Scientist: The target is a YdhG-like domain-containing protein from Actinomycetes: MATVDEFLDSLSPREHRAKLEEILNWVARTWPEMELVVKWNQPMFLHHGTFIIGFSAFPKNIAVAPEPALIDRMRGDIEASGYTTTQRLFRIGWTDPIDYSLLTRIIETQISEKATVTTLWRP

The starting binder is a nanobody, numbered sequentially along its chain: EVQLVESGGGLVQPGRSLTLSCAASGFKVSDYETGWYRQAPGKQRELVAAIYSGGTEYADSVKGRFTISRDNAKNSIYLQMNSLRPEDTALYYCARITISGDRARFVWGQGTQVTVSS

A model of the two together, with the target as the first chain:
């Protein structure tokens, strides 16, 4: 079983730990009603039991996972911020600036669209 | 007992200014991250501004208009709100914020209402 601290302590180098911790702390501070948990070896934020956004670490980037439906709708905005996308995630390089305005739009869109969802994932 | 008591809310016209105050007791404001949050009807509580040892943080919607500050001698936190707009209408809360490994923990004040209307 992993905690957020155990997840962060597994990151190397120190700069990767610091960058991902900055993002996690920012999300936690900004949306006080979301719960941060570690599942499947990655930190994720839940709102009333439903998944909003998850983060994972790869050698070259942070992977940000806000569900495929959100990626489909916001791919243009995400790529305009300089991030590459797949069907299920987008990538923030370890030396890329963090686009907090984009992350805000993504998280608020997920919260709004999932306001009545009580299951972990979108039906 | 940790307490946060907000004051300074009221009804103001668009374009005007207002200063919110938060008197803290049971802890020193210099030792903790603190902030202002707001909640409009039908919306979730959102961050307005935070102040901590590393600096300040502002929501995009208030940058350039609002300023958070603290007075360690009076053990108080302030929010200067300039160029107020109707969308700033909300119940404003002062908070002590503790970020631990698993989640943020908050101690909330009772809130002070700000209404921006013609």
């Amino acid at each position: 079983m992993a905690t957020v601290d155990e997840f962060l302590d597994s990151l190397s180098p120190r700069e990767h730990r610091a960058k991902l911790e900055e993002i996690l702390n920012w999300v936690a501070r900004t949306w006080p009603e979301m719960e941060l948990v570690v599942k499947w070896n990655q930190p994720m934020f839940l709102h009333h039991g439903t998944f909003i956004i998850g983060f994972s670490a790869f050698p070259k980037n942070i992977a940000v996972a806000p569900e495929p439906a959100l990626i489909d709708r916001m791919r243009g905005d995400i790529e305009a911020s300089g991030y590459t996308t797949t069907q299920r995630l987008f990538r923030i390089g370890w030396t890329d600036p963090i686009d907090y305005s984009l992350l805000t739009r993504i998280i608020e869109t997920q919260i709004s669209e999932k306001a009545t969802v009580t299951t972990l994932w979108r039906p | 007992e940790v307490q946060l008591v907000e004051s300074g809310g009221g009804l103001v016209q668009p374009g005007r200014s207002l200063t919110l105050s938060c008197a803290a007791s049971g802890f020193k404001v210099s030792d903790y991250e603190t902030g202002w949050y707001r909640q409009a009807p039908g919306k979730q509580r959102e961050l307005v501004a935070a102040i901590y040892s590393g600096g300040t943080e502002y929501a995009d919607s208030v940058k350039g208009r609002f300023t958070i500050s603290r007075d360690n001698a009076k053990n108080s936190i302030y929010l200067q709100m300039n160029s107020l707009r109707p969308e700033d209408t909300a119940l404003y809360y002062c908070a002590r914020i503790t970020i631990s490994g698993d989640r943020a923990r908050f101690v909330w004040g009772q809130g002070t209402q700000v209404t921006v209307s013609s």

Where does it sit?

Colleague: On a target helix and the loop after it. The target's Arg29 forms salt bridges with the binder's Glu33 and Glu57, while the target's Pro32 rests against the binder's Tyr37, Phe106 and Trp108. All structures and outcomes here are computed, with no measurements behind them. Each mutant is compared with the template, the best design so far.

Scientist: Before I order Y52W, does it hurt binding?

Colleague: Yes, predicted binding suffers badly. The binder's Tyr52, in CDR2, has no stable contact with the target, yet with tryptophan there the nanobody cannot be placed reliably. The contacts don't explain why.

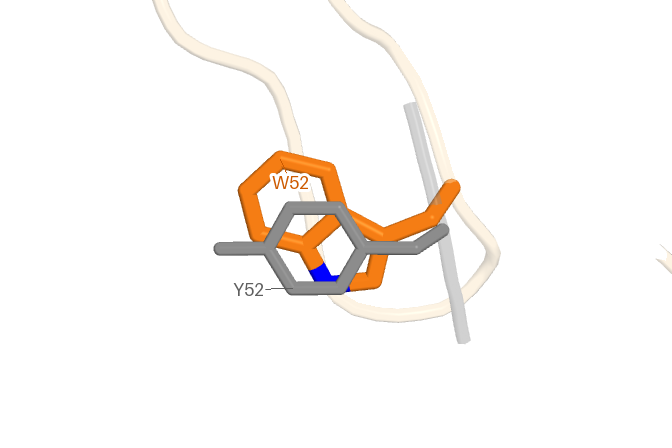
Y52W, with no target residue near enough to draw; close-ups show old side chains in gray, new ones in orange and target residues in blue. In every panel, a dashed line is a polar contact in that particular model; the text goes by what most predictions agree on, which may be fewer bonds.

Scientist: Would the I97W mutant outcompete the template?

Colleague: Plausibly not; they are predicted to be evenly matched. Either side chain at this CDR3 position lies against the target's Arg29. The binder's Ile99 gains packing with the target's Leu24 and Leu36, but contacts with the target's Thr30 and Ala28 are lost, which may cancel the gain. The template stays.

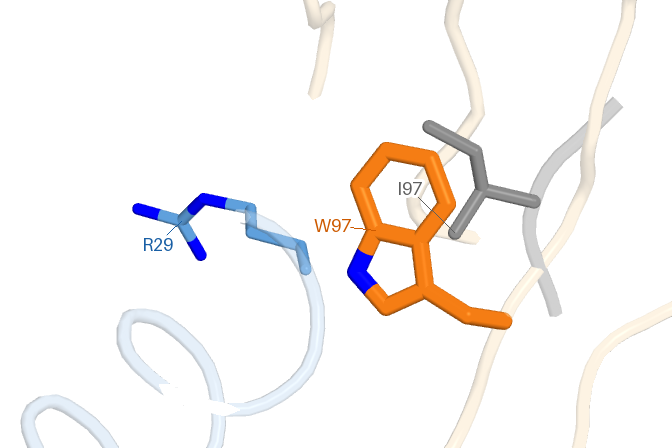
I97W beside the target's Arg29.

Scientist: True or false: Y52W with D102S would cost some binding.

Colleague: False; predicted binding improves, and both mutations enter the template. In CDR3, Asp102 only grazes the target, whereas Ser102 nestles against the target's Leu24 and hydrogen-bonds to its Asn25. The binder's Leu47 and Arg103 also gain hydrogen bonds to the target backbone, at Thr30 and Leu36 respectively. Trp52 still has no steady partner and does poorly alone, so serine appears to make the difference, perhaps because a small, uncharged hydroxyl suits this partly hydrophobic spot.

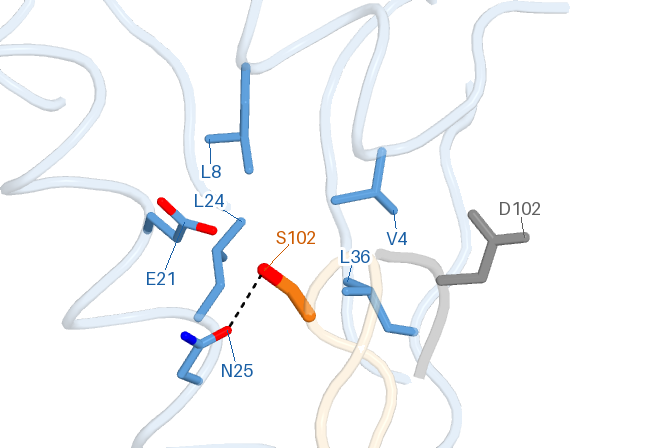
D102S, with the old binder laid onto the new pose, near the target's Leu24, Asn25 and Leu36.

Scientist: What would you expect E57F with S102I to do to binding strength?

Colleague: Probably weaken it greatly, as no convincing complex is predicted. In CDR2, Phe57 cannot reproduce glutamate's hydrogen bond to the target's Trp26 or its salt bridge to Arg29. The binder's Ile102 likewise lacks the hydroxyl that bonds to the target's Asn25. Either mutation could be responsible.

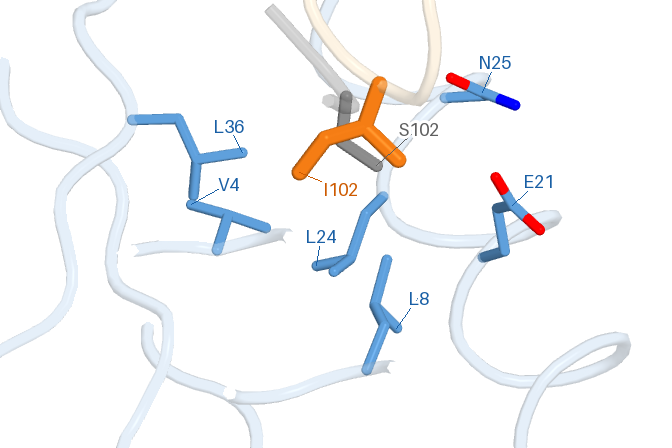
S102I among target residues including Leu24, Asn25 and Leu36.

Scientist: Is I97V with A104Y harmful or helpful to the complex?

Colleague: Very harmful, by prediction, leaving no dependable pose. The binder's Ile97 has no lasting contact in this template, while Ala104, also in CDR3, sits against the target's Ala28. Tyrosine may be too bulky so close to the helix, though its effect can't be separated from the valine's.

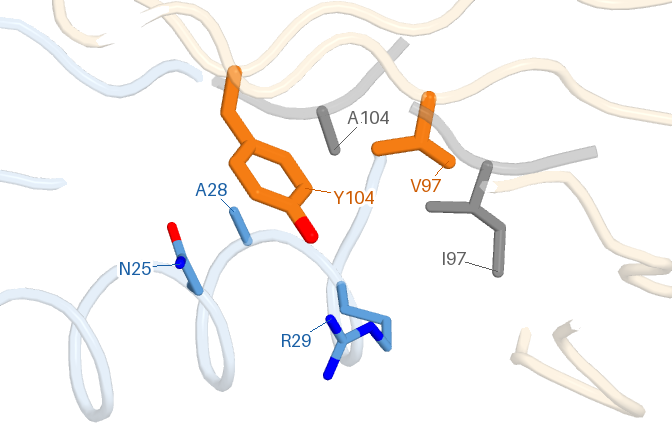
A104Y and I97V with the target's Asn25, Ala28 and Arg29.

Scientist: Before G55S with I97L goes on the order sheet, does it hurt binding?

Colleague: No, it is predicted to be essentially neutral. Position 55 in CDR2 makes no steady contact as glycine or serine. Leu97 reaches the target's Ala28 and Arg29, and the pose shifts, adding packing elsewhere but breaking the hydrogen bonds from the binder's Tyr37 and Leu47 to the target backbone. It looks like an even trade, and neither mutation is kept.

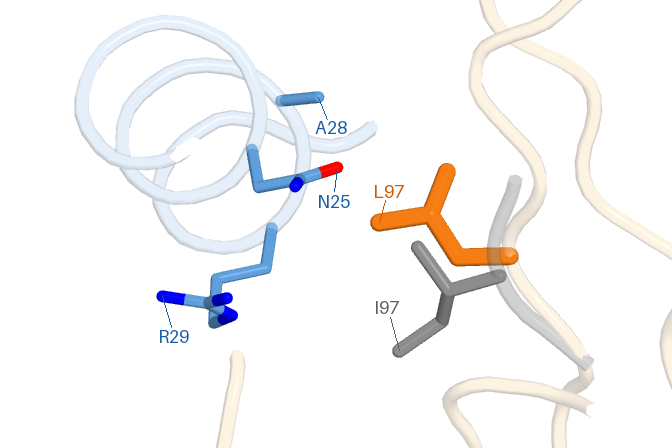
I97L, with the old binder laid onto the new pose, beside the target's Asn25, Ala28 and Arg29.

Scientist: Would S102L outcompete the template?

Colleague: No, it is expected to lose by a wide margin. The binder's Ser102 fits against the target's Leu24 and bonds to Asn25; with leucine, no reliable docking emerges. This mutation comes alone, so it suggests that a larger, purely hydrophobic side chain is unsuitable here, through crowding, the lost hydrogen bond or both.

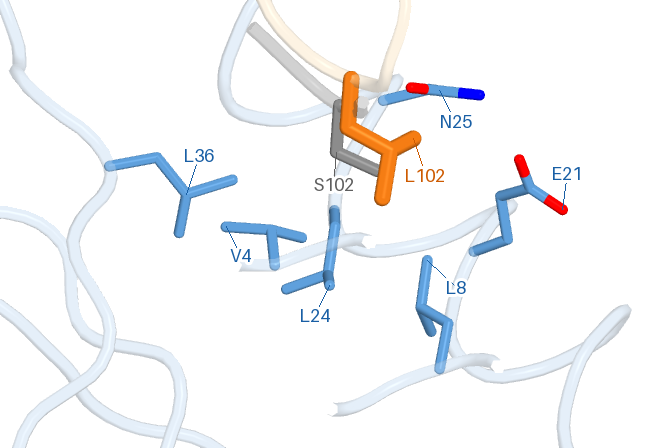
S102L among target residues including Leu24, Asn25 and Leu36.

Scientist: True or false: E57V with F106Y would cost some binding.

Colleague: True, and the predicted loss is large. The binder's Val57 gives up glutamate's bonds to the target's Trp26 and Arg29. In CDR3, Tyr106 keeps phenylalanine's contact with the target's Pro32 and adds hydrogen bonds to the backbone of Ala28 and Arg29. Those bonds don't rescue the mutant, and this pair can't tell us which mutation does the damage.

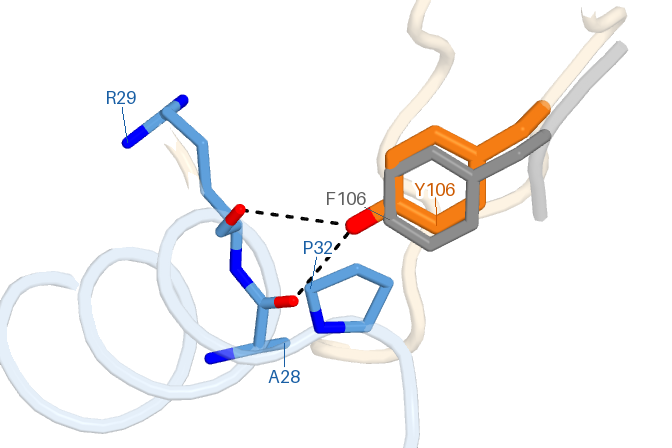
F106Y with the target's Ala28, Arg29 and Pro32.

Scientist: What should I99N do to binding strength, if anything?

Colleague: Weaken it sharply, according to the prediction. Ile99, in CDR3, lies across the target's Asn25 and Arg29, and with asparagine the binder finds no trustworthy pose. The two side chains are similar in size, so the position probably needs a hydrophobic surface, even against residues with polar tips.

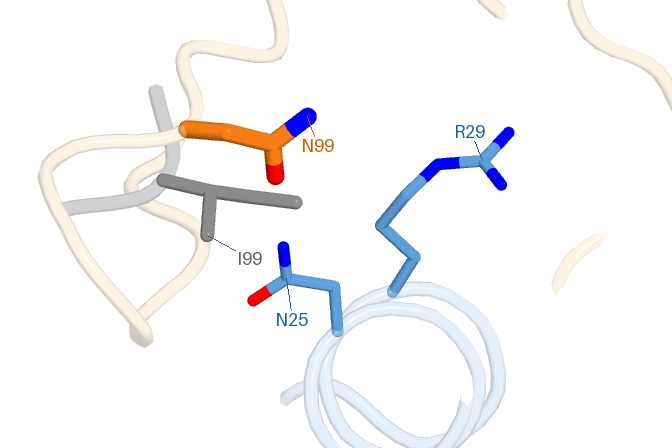
I99N beside the target's Asn25 and Arg29.

Scientist: Is E57Q harmful or helpful?

Colleague: Helpful in the modelled complex, and it joins the template. The binder loses glutamate's salt bridge to the target's Arg29 and hydrogen bond to Trp26. Glutamine instead packs against both and hydrogen-bonds to the target's Arg29 and Thr30, while the binder's Trp52 also settles onto that arginine. An amide can donate as well as accept hydrogen bonds, which may be worth more here than a charge.

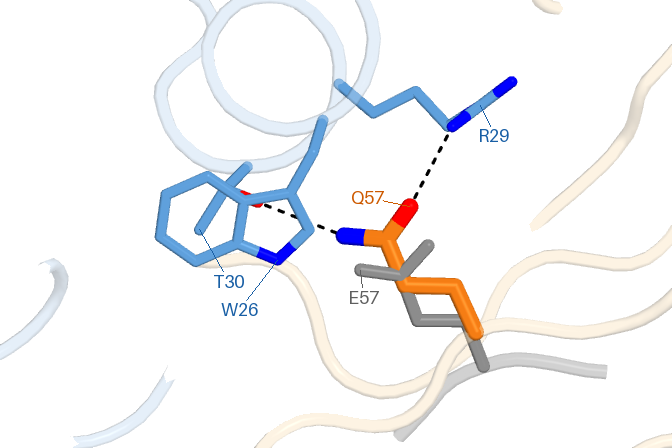
E57Q with the target's Trp26, Arg29 and Thr30.

Scientist: Before I order R103S, does it hurt binding?

Colleague: No, predicted binding is about the same, and the template is unchanged. Arg103, in CDR3, leans on the target's Leu36 and hydrogen-bonds to its backbone, whereas serine hardly reaches it. Those contacts may contribute little, or their loss may be offset as the binder's Glu46 is no longer close to the target's similarly charged Glu108.

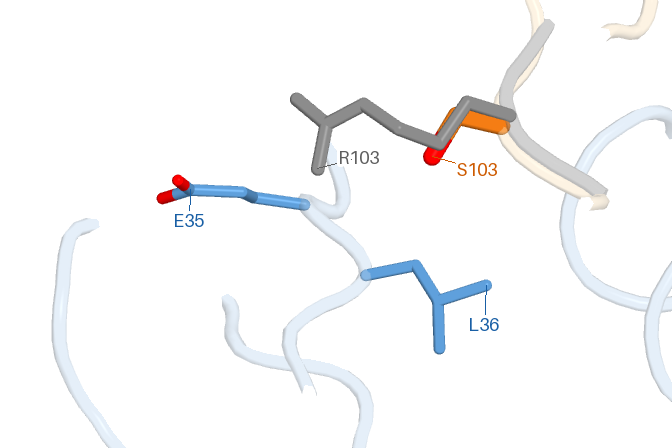
R103S near the target's Glu35 and Leu36.

Scientist: Would Q57D with I97L outcompete the template?

Colleague: Plausibly not; the predictions put them level, so neither is carried forward. The binder's Asp57 restores a salt bridge to the target's Arg29 but lacks glutamine's contacts with Trp26 and Thr30. Leu97 adds packing against the target's Ala28 and Arg29, while the binder's Tyr37 loses its hydrogen bond. Gains and losses may balance.

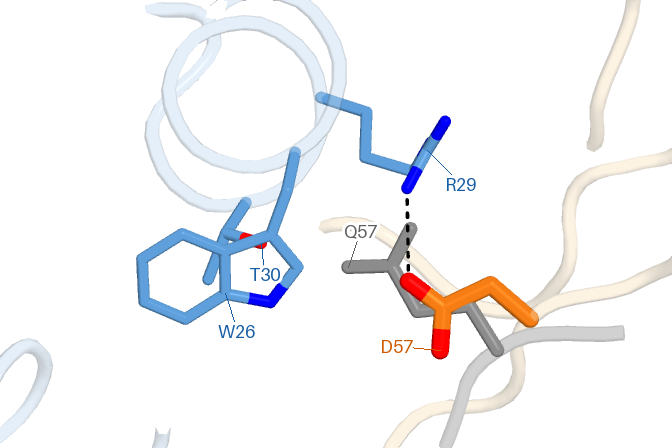
Q57D with the target's Trp26, Arg29 and Thr30.

Scientist: True or false: Q57W with S102N would cost some binding.

Colleague: True; predicted binding falls steeply, with no credible pose. Tryptophan replaces the amide that bonds to the target's Arg29 and Thr30 with a bulky ring system. Asparagine stays polar but may be too large for serine's place by the target's Leu24 and Asn25. Neither effect is isolated.

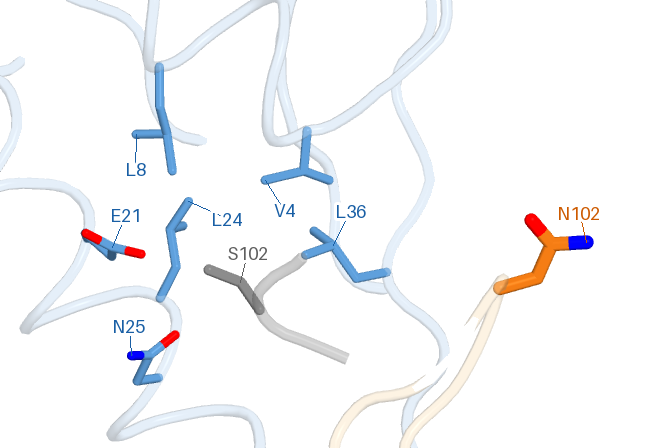
S102N, with the mutant laid onto the template's pose, near the target's Leu24, Asn25 and Leu36.

Scientist: What would you expect F106Y alone to do to binding?

Colleague: I would expect it to weaken binding greatly. The binder's ring still meets the target's Pro32, and the new hydroxyl bonds to the backbone of the target's Ala28, so the contacts don't explain the loss. One possibility is that burying the hydroxyl costs more than its hydrogen bond repays. It also means the earlier loss with E57V can't simply be blamed on valine.

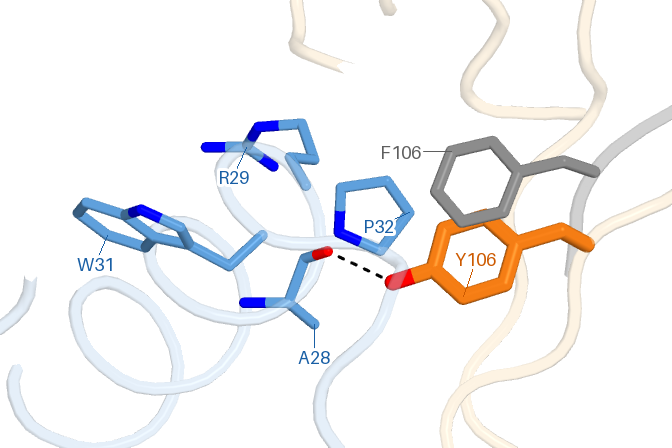
F106Y with the target's Ala28, Arg29, Trp31 and Pro32.

Scientist: Is I97L with R103S harmful or helpful?

Colleague: Helpful, by prediction, and both are kept. The binder's Leu97 meets the target's Ala28 and Arg29, where isoleucine has no steady contact, while Ser103 gives up arginine's hold on the target's Leu36. The binder's Glu33 and Leu47 gain packing against the target's Arg29, although Tyr37 loses its hydrogen bond. R103S alone is about neutral, as is I97L with other partners, so leucine's benefit seems to depend on context.

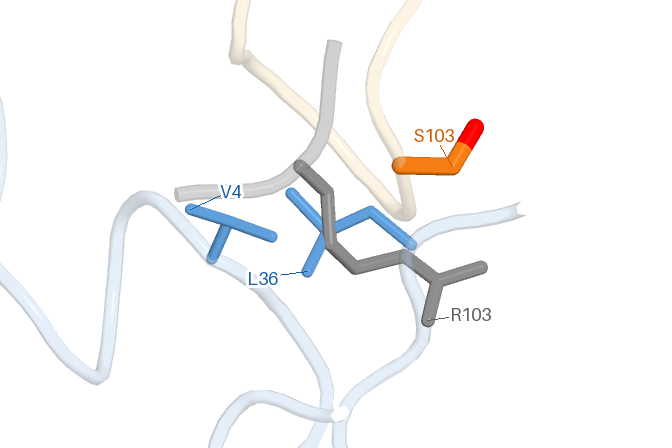
R103S, with the old binder laid onto the new pose, near the target's Val4 and Leu36.

Scientist: Which design is best overall?

Colleague: The one carrying Y52W, E57Q, I97L, D102S and R103S: EVQLVESGGGLVQPGRSLTLSCAASGFKVSDYETGWYRQAPGKQRELVAAIWSGGTQYADSVKGRFTISRDNAKNSIYLQMNSLRPEDTALYYCARLTISGSSARFVWGQGTQVTVSS

Its interface is confidently modelled, and its predicted binding is far better than the starting nanobody's.

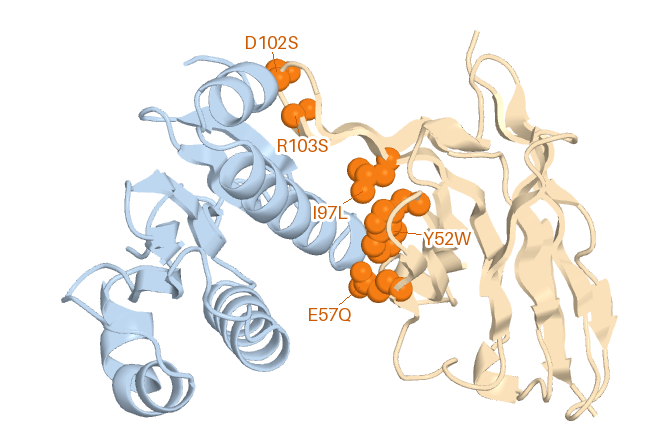
The whole final complex, with the target in pale blue, the binder in pale orange and side chains that differ from the start as orange spheres.

Scientist: So what does this target want from a binder?

Colleague: The predictions favor surrounding the target's Arg29 with a salt bridge from the binder's Glu33, a neutral amide at 57, and packing from Leu47, Trp52 and Leu97. They keep the binder's aromatic Tyr37, Phe106 and Trp108 around the target's Pro32. In CDR3 they favor hydrophobic Ile99, which ends up against the target's Val4, Leu24, Asn25 and Leu36, and a small serine at 102. That serine's own contacts do not persist in the final design, where the backbone of neighboring Gly101 bonds to the target's Val4 and Asp5. Binder positions 97 and 103 allow some variety.

The clearest things to avoid in the binder are asparagine at 99, leucine at 102, tyrosine at 106, and Trp52 while Asp102 remains. Hydrophobic residues at 57 and bulk at 104 are also suspect, though they appear only in double mutants.